# Designing a minibinder for V-type ATP synthase subunit F

A loop methionine sits beside a stretch of nonpolar strand residues on our target, V-type ATP synthase subunit F from a Clostridiaceae bacterium.

Target sequence: MAKVGVVGDLDSVIGFRALGMDVRAVRGGDEARDALTQLIKEGAAIIFLTEPLASSVQDIMDEVAEKMLPAVILIPSAGAATSIGRDRLRQSVRRATGMDILKQKLERSTETENE

Starting binder, a helical design of 93 residues: DEEEELLEEFEEAIDKEYKIVVDFLDNGDEDDPNFWKKPRKLIEKFAKLAALLFIFLLAGPEPDEKFEKLKKKYVDFFLEKLEKILEKVDEKQ

However plausible they look, all structures and binding effects here are computed, not measured. Each variant is built on and compared with the template, the best design so far. Residues belong to the binder unless identified as the target's.

## R40->K + K81->R

R40 hydrogen-bonds to the backbone of target V64, K67 and P70, while K81 has no lasting partner. What does exchanging lysine and arginine do?

Prediction: The pair is expected to help, and becomes the template. K40 keeps those hydrogen bonds, and I43 gains contact with target M68, the loop methionine. Lysine may fit this loop better, though neither substitution is tested alone.

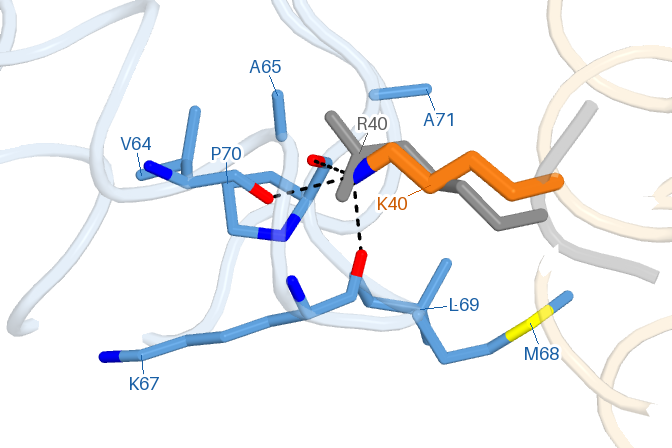
R40->K beside target V64, K67, M68 and P70, with the old side chain gray, the new one orange and target residues blue. Dashes in these pictures mark polar contacts in a single prediction; the text counts only contacts that most of the models share.

## E3->W + K40->Y + K71->M

E3 forms a salt bridge with target R86, K40 holds the loop backbone, and K71 rests on target L19. How do uncharged replacements fare?

Prediction: They are predicted to be very harmful, so the template stays. The binder cannot be placed reliably, leaving lost polar interactions as only a possible cause.

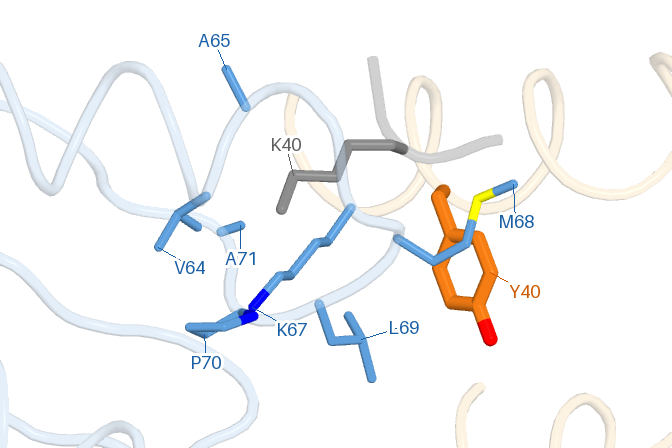
K40->Y with the target segment around M68.

## A13->H + L79->W + L86->I

A13 touches target T97, L79 grazes target V4, and L86 meets target A2, A45 and L69. What follows from two rings and a leucine isomer?

Prediction: Expected to hurt badly, this variant is dropped. W79 reaches target V4, but H13 has no stable partner, I86 loses target L69, and the salt bridge from E9 to target R94 disappears. The added bulk may disturb how the helices sit.

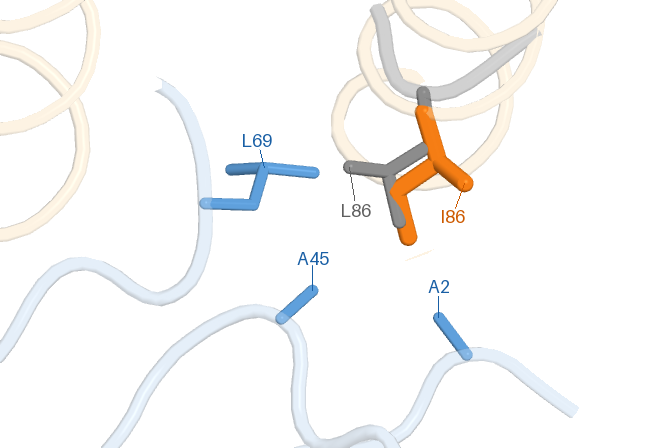
L86->I near target A2, A45 and L69, with the old binder overlaid on the new pose.

## E2->W + F54->Y + K71->M

E2 skims target R90, F54 lies against target F16, L19 and M21, and K71 also touches that leucine. What happens when all three change?

Prediction: The combination is predicted to be harmful and is not kept. Y54 hydrogen-bonds to the backbone of target G15, but W2 and M71 lack steady contacts, and the binder shifts, losing target R90, V93 and R94. A hydroxyl may suit the nonpolar patch around position 54 poorly.

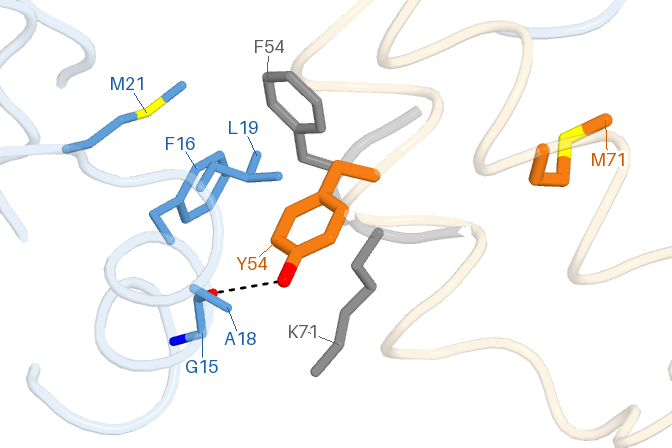
F54->Y + K71->M among target G15, F16, L19 and M21.

## L6->I + E30->P + A59->S

L6 leans on target R90, loop residue E30 has no steady partner, and A59 brushes target R86. Do these substitutions matter?

Prediction: Together they are predicted to be helpful, and enter the template. I6 retains target R90, while S59 hydrogen-bonds to target R86, as does the backbone at F56. These bonds may contribute, and proline may stiffen its loop, but the credit cannot be divided.

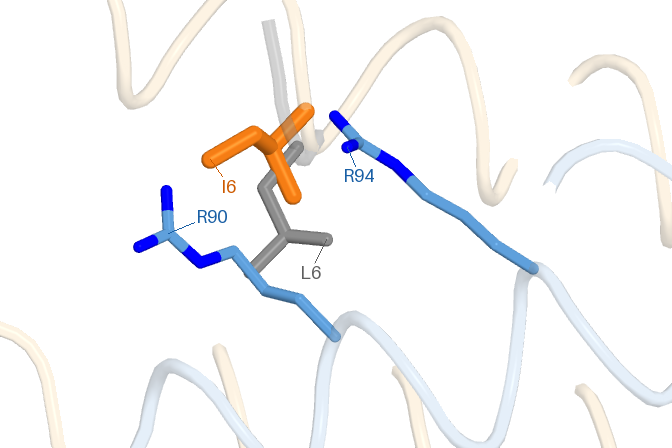
L6->I near target R90 and R94.

## E2->M + F10->K + V75->E

E2 hardly reaches target R90, whereas F10 covers target V93 and V75 covers target L19. What does redistributing charge do?

Prediction: It is expected to hurt greatly, and the template stands. None of the new residues holds a contact, and the binder moves. Charges at 10 and 75 probably make poor partners for valine and leucine.

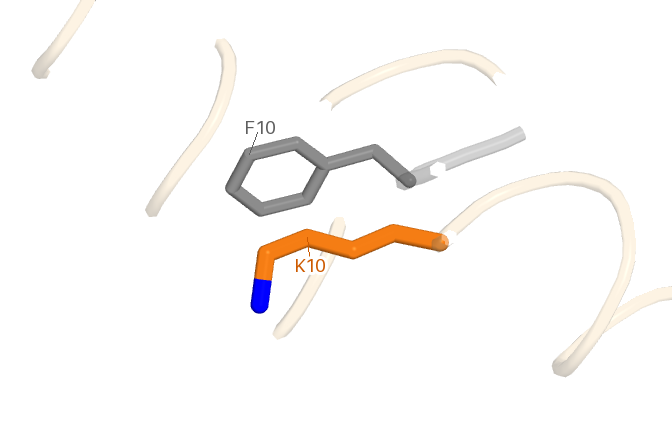
F10->K, with the old binder overlaid on the new pose and no target residue near enough to draw.

## K16->D + P61->K + E83->D

K16 and P61 lightly touch target T97 and R86, respectively, and E83 hydrogen-bonds to the backbone of target M1 and A2. How does the design respond?

Prediction: The set is predicted to be harmless, but offers no gain and is left out. The shorter D83 still bonds to target A2. D16 and K61 lose contacts that were probably too faint to matter.

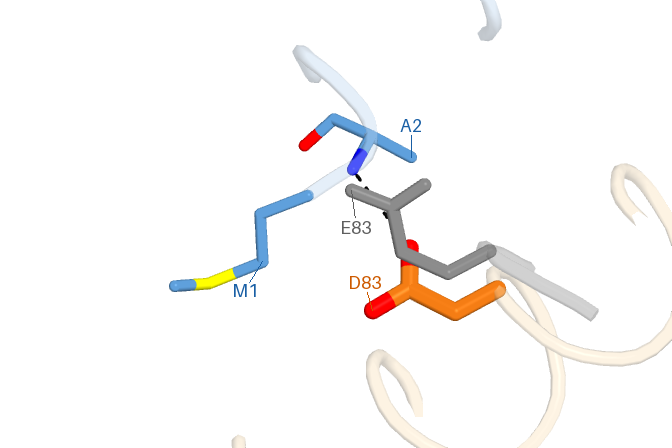
E83->D beside target M1 and A2.

## P39->I + A47->I + F56->W

P39 contacts target M68, A47 faces target I46 and I73, and F56 lies along target R86 and L89. What does extra bulk bring?

Prediction: It is expected neither to help nor to hurt, so the template is unchanged. Those partners remain and I47 adds target F48, but losses elsewhere, including F54 against target F16, may offset this.

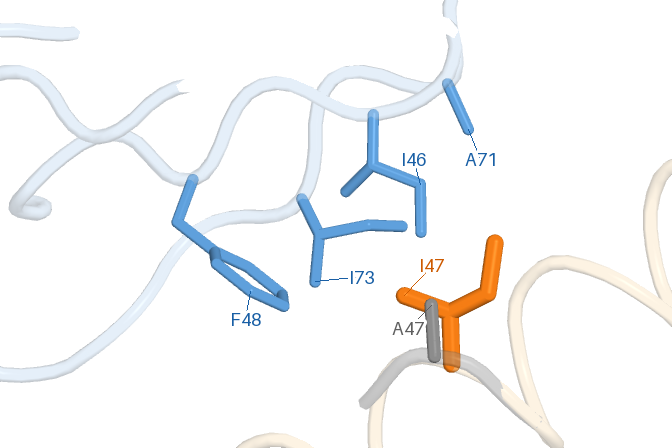
A47->I among target I46, F48, A71 and I73.

## F54->Y + L86->Q

F54 occupies the patch at target F16, L19 and M21, and L86 spans target A2, A45 and L69. What if both become more polar?

Prediction: This pair is predicted to be very harmful and is discarded. Y54 keeps its neighbors, but Q86 retains only target L69, and E83 loses its bond to target A2. Burying polar groups, which must shed water, is a likely cost.

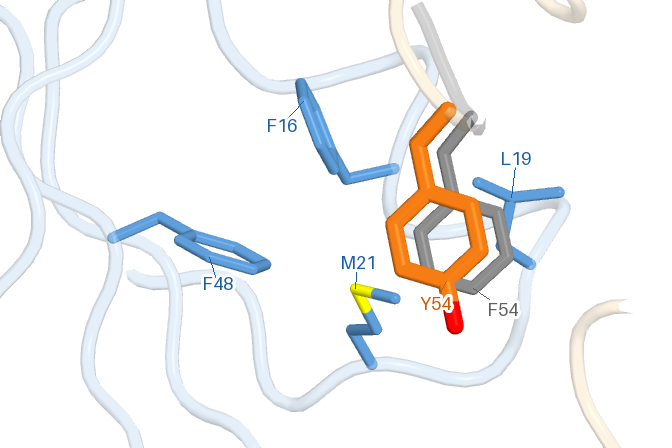
F54->Y with target F16, L19, M21 and F48.

## E44->G + L58->K

E44 rests against target I73, and L58 against target G15, F16 and L19. How do glycine and lysine compare?

Prediction: They are expected to hurt severely and are not adopted. G44 scarcely reaches target I73, while K58 bonds to the backbone of target S12 but loses target L19. Glycine may loosen the helix, and lysine may be too polar here.

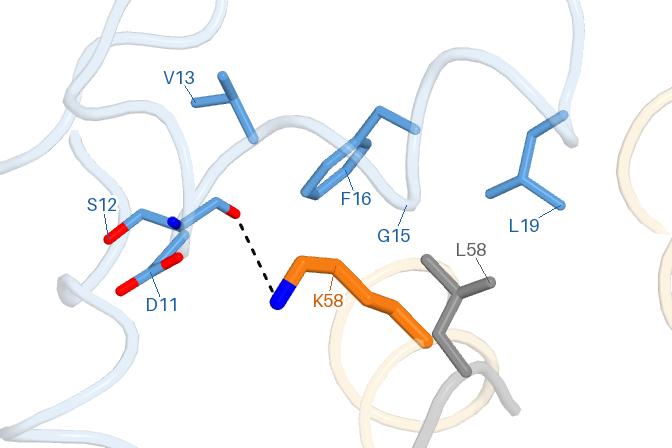
L58->K near target S12, G15, F16 and L19.

## E3->L + F10->I + F56->Y

E3 pairs with target R86, F10 touches target V93, and F56 meets target R86 and L89. What comes of replacing them?

Prediction: The result is predicted to be harmful, leaving the template in place. I10 keeps target V93 and Y56 keeps target L89, but neither L3 nor Y56 holds target R86, and E9 loses target R94. Weaker engagement of these arginines may be responsible.

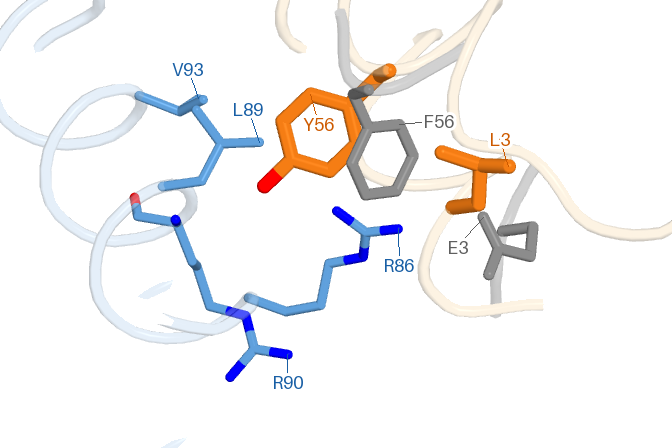
F56->Y + E3->L near target R86, L89, R90 and V93.

## F56->R + V89->L

F56 sits against target R86 and L89, while V89 just reaches target M68. Where do arginine and leucine leave the design?

Prediction: Overall they are predicted to be harmless, without displacing the template. Binder L89 settles against target M68 and L69, R56 only grazes target L89, and the pose shifts as the first helix loses contacts. Gains and losses may cancel.

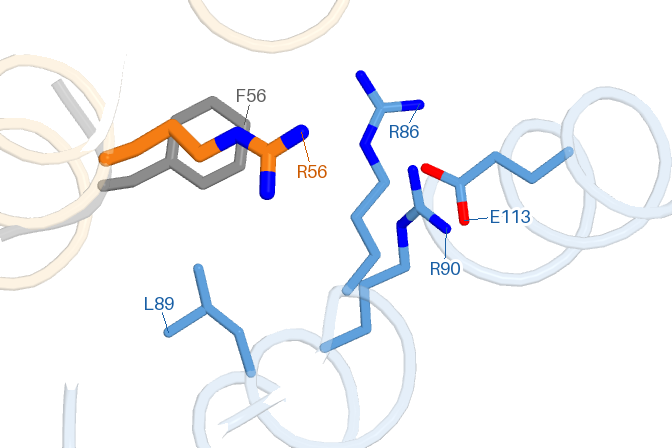
F56->R with target R86, L89, R90 and E113.

## A13->S + F54->L + S59->N

A13 touches target T97, F54 covers target F16, L19 and M21, and S59 bonds to target R86. What is the effect of this trio?

Prediction: It is expected to hurt and is set aside. S13 and L54 make only glancing contacts, and N59 keeps just the backbone bond. Every variant replacing F54 fares worse, suggesting that phenylalanine fits best, although each carries other substitutions.

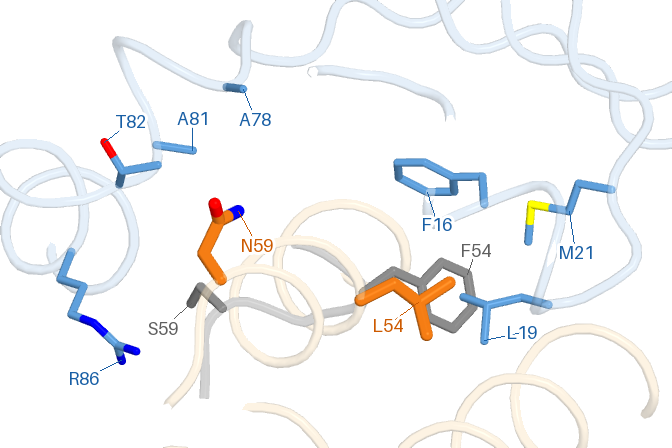
F54->L + S59->N near target F16, L19, M21 and R86.

## I6->E + E9->V

I6 touches target R90, and E9 forms a salt bridge with target R94. Does moving the negative charge matter?

Prediction: The move is predicted to be harmless, and the template remains. E6 forms a salt bridge with target R90 while V9 has no stable partner, so one bridge plausibly replaces another.

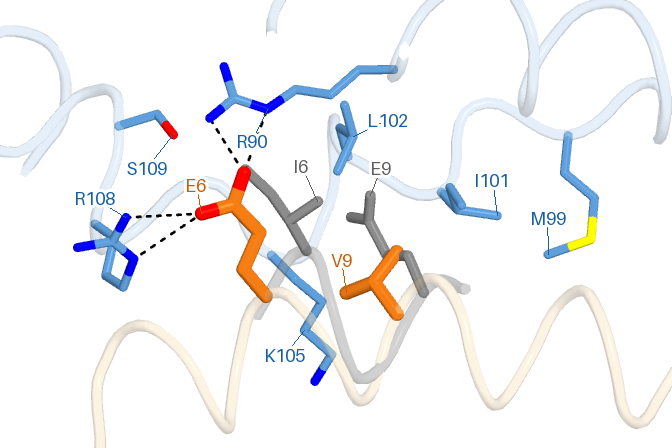
I6->E + E9->V with target residues including R90, L102 and K105.

## I6->F + L79->A

I6 contacts target R90, and L79 brushes target A2 and V4. What if one grows and the other shrinks?

Prediction: This variant is expected to hurt and goes no further. F6 still meets target R90, and A79 touches target M1. The contacts offer no clear explanation.

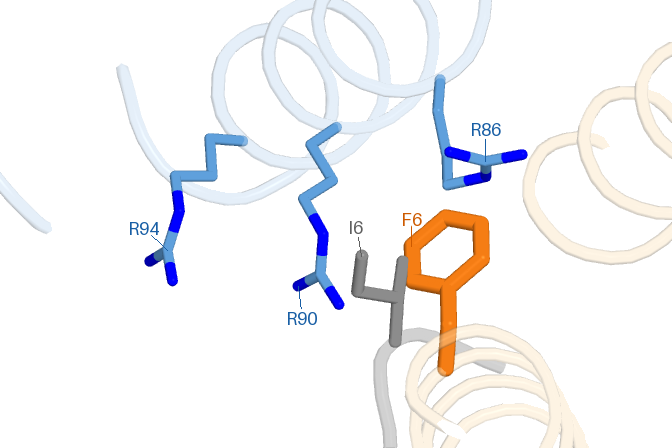
I6->F beside target R86, R90 and R94.

## W36->A + P39->V + P61->K

W36 and P39 both lie against target M68, and P61 skims target R86. What follows from replacing a tryptophan and two prolines?

Prediction: The trio is predicted to be helpful and joins the template. V39 keeps target M68, A36 only brushes that loop, and K61 has no steady partner. K37 gains a salt bridge with target E66, though contacts with target V93 and T97 are lost. The new bridge or a more regular helix without P39 may account for the gain.

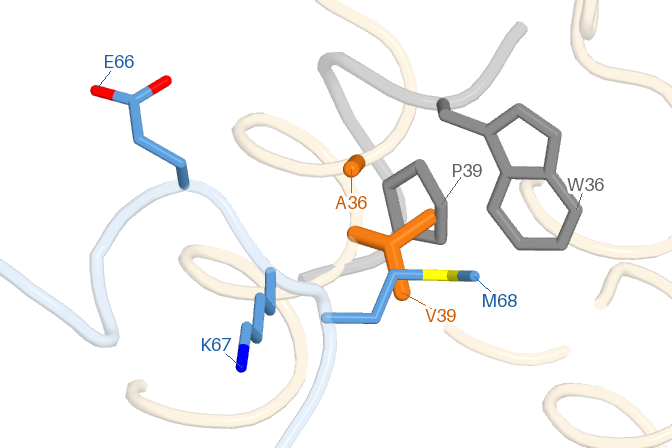
W36->A + P39->V beside target E66, K67 and M68.

## K72->D + L79->F

K72 has no lasting target contact, and L79 grazes target V4. What do a reversed charge and a ring change?

Prediction: They are predicted to be harmless, but are not carried forward. F79 meets target M1 and V4, while F54 loses target F16 and K71 loses its bond to target A18, perhaps an even trade.

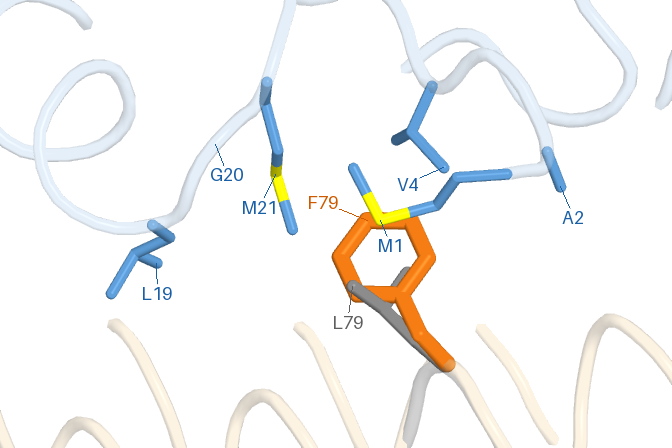
L79->F near target M1, V4 and M21, with the old binder overlaid on the new pose.

## What this target wants from a binder

The best design carries L6->I + E30->P + W36->A + P39->V + R40->K + A59->S + P61->K + K81->R. It is predicted to be far better than the start, with a confidently modelled interface.

Final sequence: DEEEEILEEFEEAIDKEYKIVVDFLDNGDPDDPNFAKKVKKLIEKFAKLAALLFIFLLSGKEPDEKFEKLKKKYVDFFLERLEKILEKVDEKQ

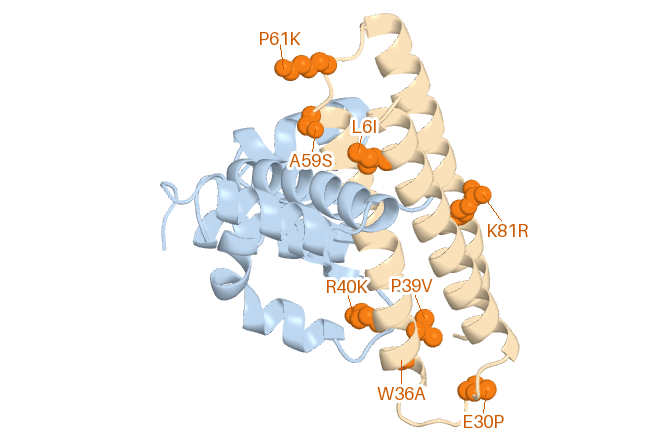
The final complex, with the target pale blue, the binder pale orange and side chains that differ from the start as orange spheres.

The predictions favor a nonpolar face on the second helix. Small A47 and A51 face target I46, I73 and F48, while F54, I55 and L58 cover the region around target F16. E44 and K48 flank target I73. From the third helix, V75 meets target L19, L82 meets target I46, and L86 and V89 meet target L69.

At the methionine loop, they favor valine at 39 against target M68, lysine at 40 donating hydrogen bonds to the backbone, and lysine at 37 pairing with target E66. Tryptophan at 36 appears dispensable.

They disfavor variants that replace F54, put charge at 10, 58 or 75, or introduce tyrosine at 40, glycine at 44 or glutamine at 86. Because the substitutions come in groups, each single-position preference remains an inference.